# Side-chain changes in a minibinder against a Gilvibacter polysaccharide lyase

The target was a polysaccharide lyase from an unclassified Gilvibacter, or possibly one domain of it: MPKPINAFSDDFNAHEKTWIRKQVANTSRYQIVTDPQQEANSCLLLAQHPKDHFGGAKRSEYVFRPYTKAGKLVRYSFKFMFPNDFFKHRSAKDWLIVQQWHDEPPRWTAWEDYKENTRPPVALLLGLKKDAPITIEYGYGLKSNSYDQERVFVFKDSLRPMTWYTFSNEIFWSQDDNLGYSKPMLNGIPFVPESVDSENKVYGANMYNSVPNFYKFGLYGNKKSQDTIAVFLDDFRFEVVSSD

The starting design was a minibinder of 68 residues: MEFTEEERENLREAFKLFLKFVERLKNGKIDIDVASDELLDKMEEHFDPEKTEFFMKFFREVFERVKR

Predicted complex (target, then binder):
Amino acid sequence: MPKPINAFSDDFNAHEKTWIRKQVANTSRYQIVTDPQQEANSCLLLAQHPKDHFGGAKRSEYVFRPYTKAGKLVRYSFKFMFPNDFFKHRSAKDWLIVQQWHDEPPRWTAWEDYKENTRPPVALLLGLKKDAPITIEYGYGLKSNSYDQERVFVFKDSLRPMTWYTFSNEIFWSQDDNLGYSKPMLNGIPFVPESVDSENKVYGANMYNSVPNFYKFGLYGNKKSQDTIAVFLDDFRFEVVSSD
Amino acid sequence: MEFTEEERENLREAFKLFLKFVERLKNGKIDIDVASDELLDKMEEHFDPEKTEFFMKFFREVFERVKR
């Protein structure tokens, strides 16, 4: 078992950090670019084209594996911005995952043999509807559960073009419904309202097996989408919070 | 290069998974980058970086030849 990574950051300022892998159709889908809102800053640009796929899914994502065990508290954040082109006319209802923590097959089981629900335990999503404002949504514990409506929290404001958003989260990793939780925020504003929890936390198991969840951010979209899309990403930070 | 008994068992499992992916590559059922990525994930869970790199070099070379 690899040693856990207890701290990691990448500000995308010219020096590539050790991201373990990139899940992209080809190398032209990612590049370090000048931040269009601040010329002194560099950021990551990820793109996804209509015919792109990786593993039978439409994705352009950076992958991070901290190997954080159950019973640990983590904090992480990143910035994202969607360009004007993202807001052009869309043909139908659609969805897009911007970041996720995902379970994975234990031992030497291949993904094709893994019988668990493939929905991520944690996701940040955009709700894409024809001619409507784009919603920003947080999904928690999306593995097949007894509820048809997954624990999804819709942010109060719609996504705006060419605007940096800081997503931040605090997660206590557990397979126990009474212990696992997250506290997601966008620009310091909680996704989880106080009416649900006085500390803006959502509780529930967030590990589907004993293997540590792994992290991806970027673009994971519907196979049927005909759009070319891109996202700017910046200032990824991750840490395991020290216990006393 | 030395291997614990647990590592020897894991190496047998690694080769089983590798051969599964070789067959899928031959049949066009998996992309080479995906096969390499999945196998690397499993290697990193069970082996130190030196052993992982050593075997992954071999696995990737075979994948490239089979893809051709």

The site comprised a target loop bearing Trp108, the adjoining helix from Trp111 to Asp113, and a surface including Arg21, Gln23, Phe54 and Arg65. Binder helix 1 lay against Trp108 and the acidic pair Glu112 and Asp113, while helix 2 reached across to the arginines. All structures and effects on binding were computational predictions rather than measurements. Each variant was made from, and compared with, the best design so far, termed the template.

## 1. E38R

With the starting design as the baseline, E38R lowered predicted affinity. Glu38, in binder helix 2, had rested against target Trp111 and hydrogen-bonded to its backbone. Arginine kept the packing and formed a salt bridge with target Glu112, but lost the hydrogen bond, suggesting that an acceptor mattered more here than a new ion pair.

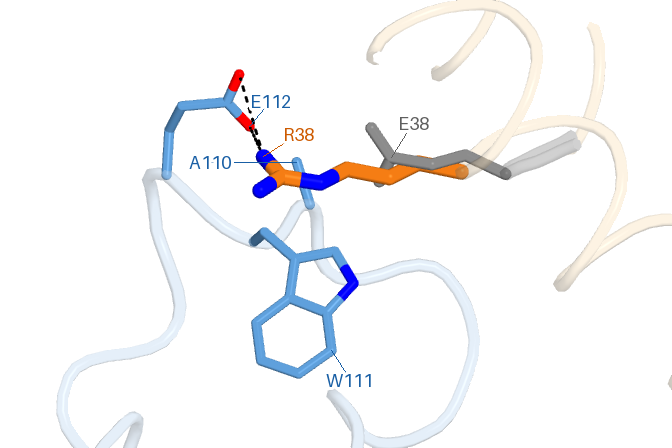
E38R, with the old side chain in gray, the new one in orange, and target Ala110, Trp111 and Glu112 in blue. Only one of the repeated predictions is pictured each time, with dashes for its possible hydrogen bonds; the text follows the consensus of the predictions, so the two can differ.

## 2. K20F

Relative to the template, K20F made the modelled interaction neither stronger nor weaker. Lys20 of binder helix 1 had formed salt bridges with target Glu112 and Asp113, whereas phenylalanine lay against Ala110. Either the bridges contributed little or the new nonpolar contact offset their loss. The change was not kept.

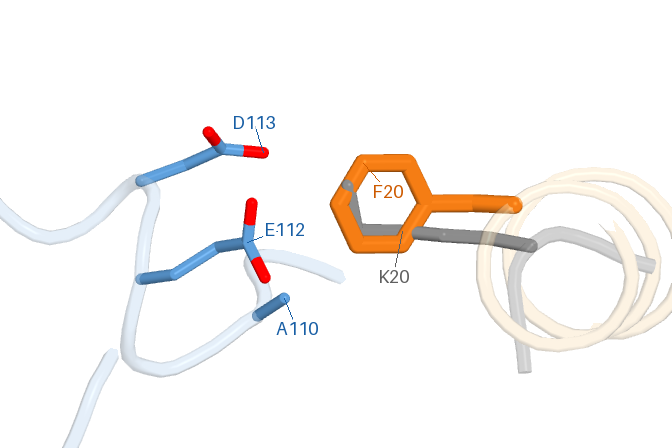
K20F beside target Ala110, Glu112 and Asp113.

## 3. N10R/V34I

After N10R/V34I, the binder showed a large predicted loss in affinity. In the template, Asn10 of helix 1 hydrogen-bonded to target Trp108, and Val34 of helix 2 touched target Gly55. The variant could not be placed reliably on the target, and the loss could not be assigned to either change.

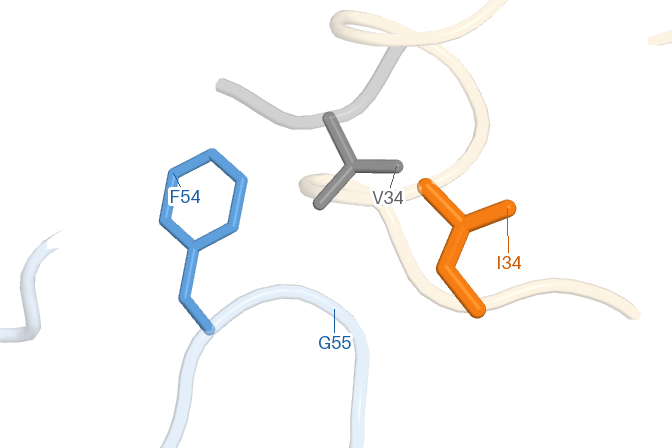
V34I beside target Phe54 and Gly55.

## 4. E38L/K42L

The predicted binding of E38L/K42L was judged far worse than that of the template. Both original helix 2 residues had hydrogen-bonded to the target backbone, Glu38 at Trp111 and Lys42 at Pro105, Arg107 and Thr109. Leucine side chains cannot make such bonds, a plausible cause, although the variant's position was too uncertain to define its contacts.

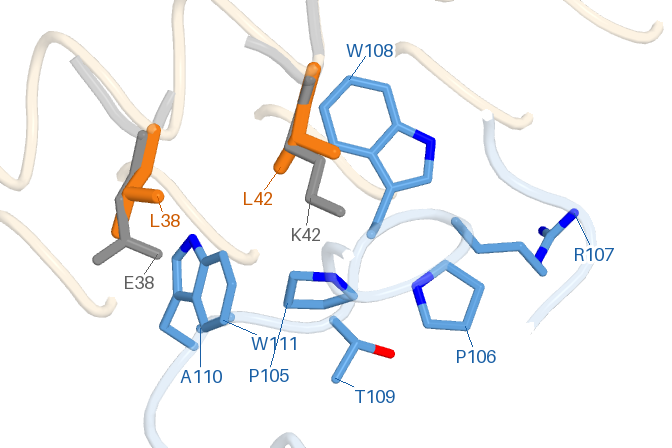
E38L/K42L laid onto the template's pose, with target residues Pro105 to Trp111.

## 5. D37Q

D37Q shifted predicted binding upward. Asp37 of binder helix 2 had formed a salt bridge with target Arg21. Glutamine gave this up but added a hydrogen bond to the backbone of target Lys22, while preserving the bond to Gln23 and the packing against Arg21 and Phe54. The longer amide probably suited this strand because it can both donate and accept hydrogen bonds. This variant became the template.

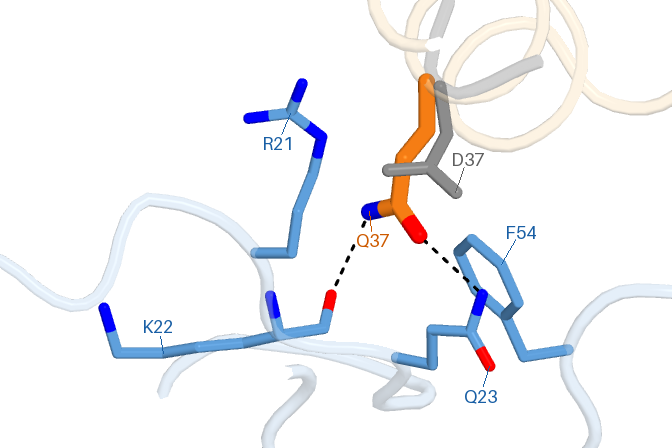
D37Q beside target Arg21, Lys22, Gln23 and Phe54.

## 6. V34N

Computationally, the binder carrying V34N bound less favorably than the template. Val34 had contacted target Phe54 and Gly55, but asparagine touched only Gly55, and binder Gln37 lost its bond to the target backbone. A nonpolar side chain appeared the better neighbor for the aromatic ring.

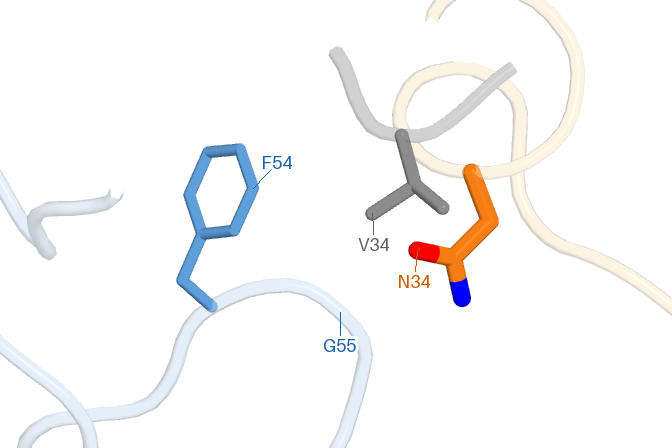
V34N beside target Phe54 and Gly55.

## 7. E38D/D41F

Against the template, E38D/D41F raised predicted affinity. Binder Asp38 retained the backbone bond to target Trp111 and gained contact with Ala110. One turn along helix 2, Phe41 exchanged salt bridges with target Arg21 and Arg65 for packing against those arginines, Glu104 and Phe214, and its backbone hydrogen-bonded to Arg65. Binder Glu44 also gained a salt bridge with Arg65.

The ring may have covered nonpolar surface while Glu44 took over the charge pairing, but the contributions of the two changes could not be separated. Both were carried forward.

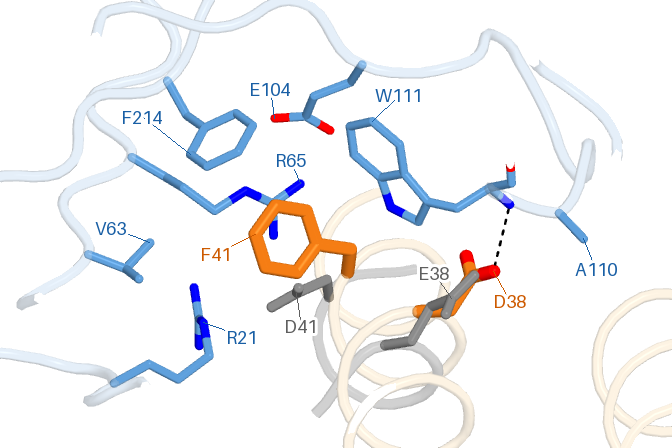
E38D/D41F among target Arg21, Arg65, Glu104, Ala110, Trp111 and Phe214.

## 8. F41T

Relative to the new template, F41T weakened the modelled interaction. Threonine hydrogen-bonded to target Arg21 but lacked the ring's broad contact with Arg21, Arg65, Glu104 and Phe214. Binder Glu44 and Glu45 also lost their salt bridges to Arg65. This supported a role for a large nonpolar side chain at position 41.

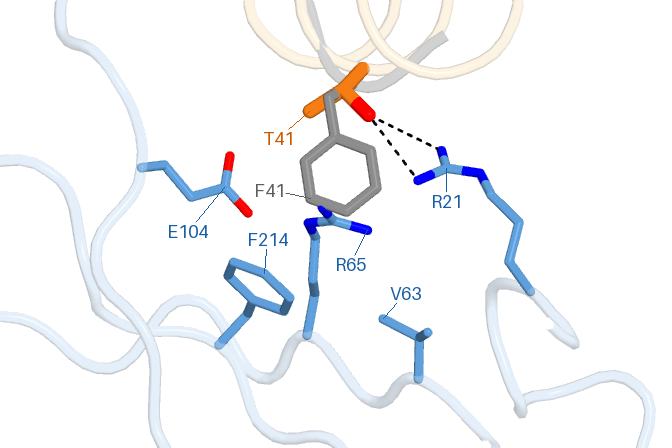
F41T among target Arg21, Val63, Arg65, Glu104 and Phe214.

## 9. K42L

K42L brought a large loss in predicted affinity. Leucine still lay against target Trp108, but the lysine's contact with Thr109 and hydrogen bond to its backbone disappeared. The amine therefore seemed to anchor the target loop. Its removal could also account for the outcome of variant 4, although the effect of E38L remained unknown.

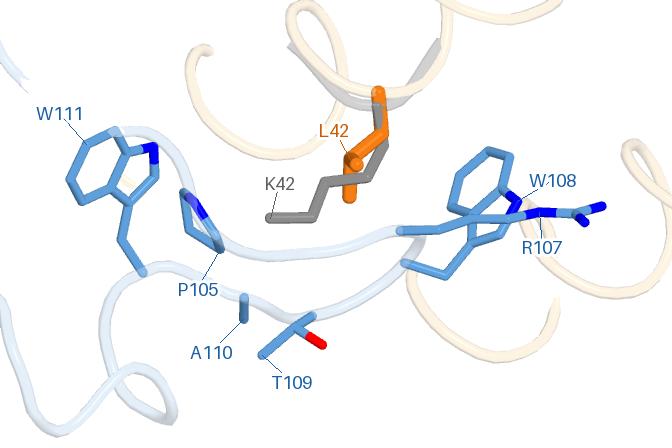
K42L beside target Pro105, Arg107, Trp108 and Thr109.

## 10. L17T

The L17T variant was predicted to bind worse than the template. Leu17 of binder helix 1 only grazed target Trp108 and Ala110, and threonine grazed Trp108 alone. Such marginal contacts explained little, although the smaller, β-branched residue may have supported the helix less well.

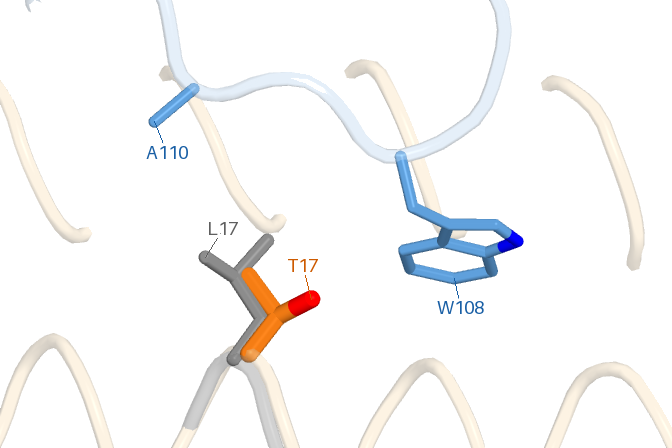
L17T near target Trp108 and Ala110.

## 11. E13M

E13M moved predicted binding in neither direction and was not retained. Glutamate and methionine both rested on target Trp108 from binder helix 1, and no other contact changed. The charge at this position was apparently dispensable.

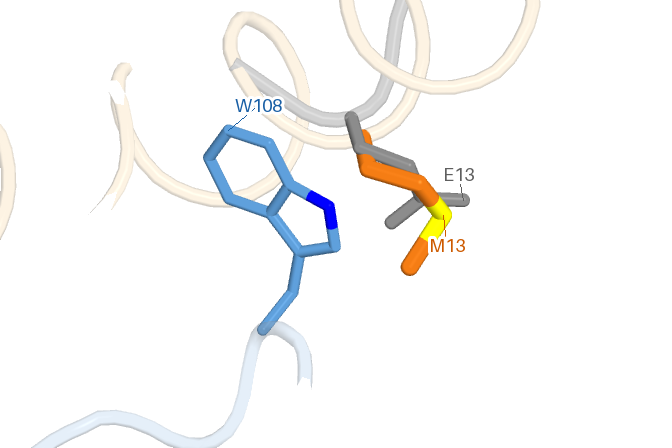
E13M beside target Trp108.

## 12. E44K/E45K

In the computed comparison, E44K/E45K bound far less favorably than the template. Glu44 of binder helix 2 had paired with target Arg21 and Arg65, and Glu45 with Arg65. Lys44 found no stable partner, while Lys45 paired with target Glu104 but lost the main-chain hydrogen bond to Met1. Placing positive charges beside the arginines was the likely cost, though neither change was isolated.

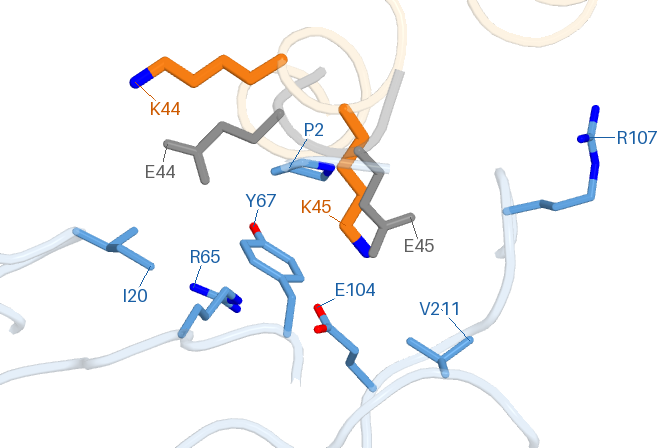
E44K/E45K near target Pro2, Arg65, Tyr67, Glu104 and Val211.

## 13. N10Y

With the template as the baseline, N10Y sharply lowered predicted affinity. Tyrosine remained against target Trp108 but lost the hydrogen bond made by asparagine. A compact polar residue thus seemed preferred at binder position 10, consistent with variant 3.

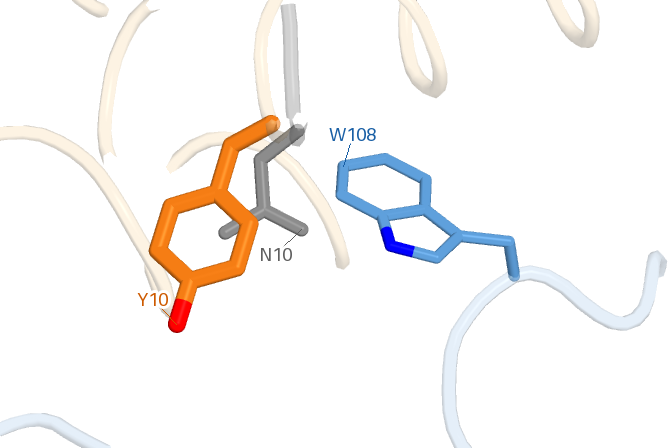
N10Y beside target Trp108.

## 14. H46M

H46M made the predicted interaction weaker than that of the template. Histidine and methionine at this helix 2 position both contacted target Trp108, and nothing changed elsewhere, so the contacts did not explain the result.

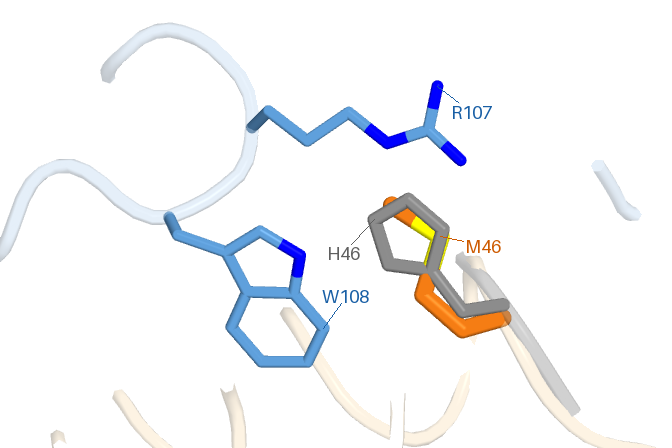
H46M beside target Arg107 and Trp108.

## 15. E44Y

After E44Y, the binder was expected to lose affinity. The salt bridges to target Arg21 and Arg65 gave way to glancing contacts with Pro2, Arg65 and Tyr67, and binder Leu40 no longer touched Arg21. The ring apparently buried too little surface to replace the charge pairing.

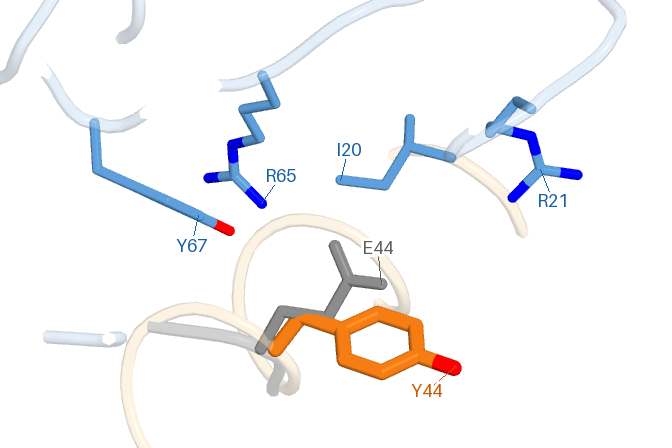
E44Y near target Ile20, Arg21, Arg65 and Tyr67.

## 16. E45L

The modelled binding of E45L was judged better than that of the template. Binder Glu45 had paired with target Arg65 but also sat near the like charge of Glu104. Leucine kept the main-chain bond to target Met1 and nestled against Met1, Tyr67 and Val211, while binder Gln37 regained its bond to the target Lys22 backbone. Nonpolar packing and relief of repulsion probably outweighed the lost salt bridge. This variant became the template.

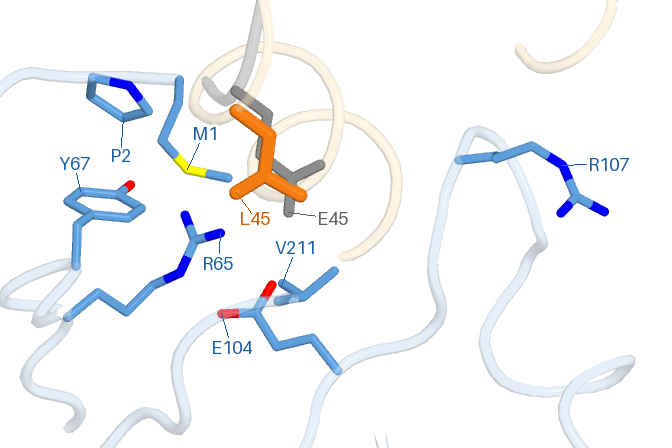
E45L among target Met1, Arg65, Tyr67, Glu104 and Val211.

## 17. D38N

D38N sent predicted binding steeply downward. Although similar in size to aspartate, asparagine lost the backbone bond to target Trp111 and the contact with Ala110, retaining only packing on Trp111. Renewed bonds from binder Lys42 to the target loop did not compensate. Together with E38R, this pointed to a preference for a carboxylate here.

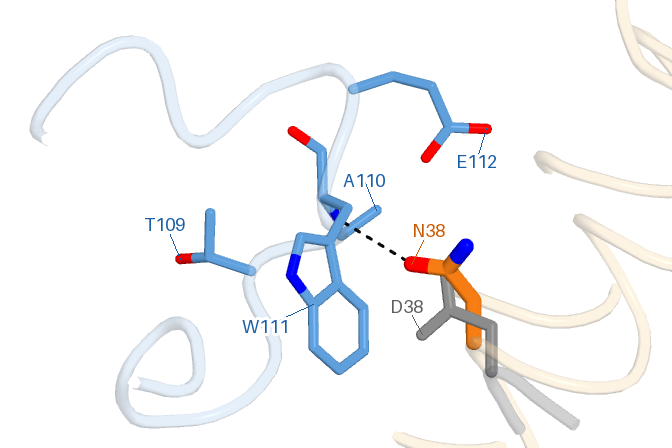
D38N beside target Thr109, Ala110, Trp111 and Glu112.

## The final design and the preferences of the site

The best design was variant 16, which carried D37Q/E38D/D41F/E45L. Its interface was modelled with confidence, and its predicted binding was far better than that of the starting design.

Its sequence was: MEFTEEERENLREAFKLFLKFVERLKNGKIDIDVASQDLLFKMELHFDPEKTEFFMKFFREVFERVKR

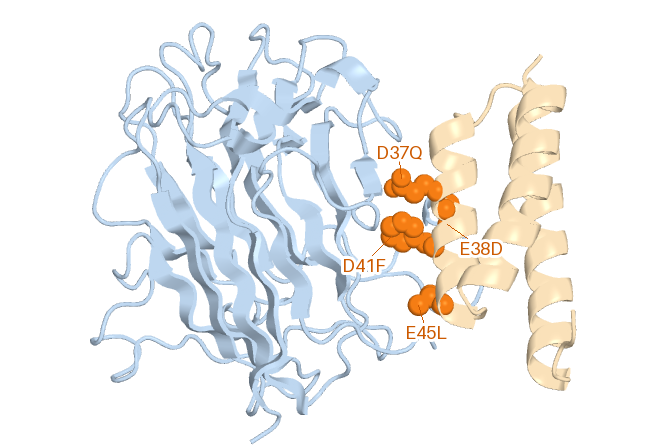
The final complex, with the target in pale blue, the binder in pale orange and the side chains changed from the start as orange spheres.

The predictions favored a binder that held the target segment from Trp108 to Trp111 with specific hydrogen bonds, using a small amide at position 10, a carboxylate at 38 and a lysine at 42. Around target Trp108, binder Leu17 and His46 were preferred to the replacements tried, whereas position 13 tolerated methionine. Further along helix 1, position 20 tolerated phenylalanine.

Along helix 2, they favored valine at 34 beside target Phe54, glutamine at 37 against the strand, phenylalanine at 41 over Arg65 and Phe214, an acid at 44 for the arginines, and leucine at 45 against Tyr67 and Val211. They argued against trading the hydrogen bonds at 10, 38 and 42 for packing alone, introducing small polar residues at 17, 34 or 41, and placing a pair of lysines beside the target's arginines.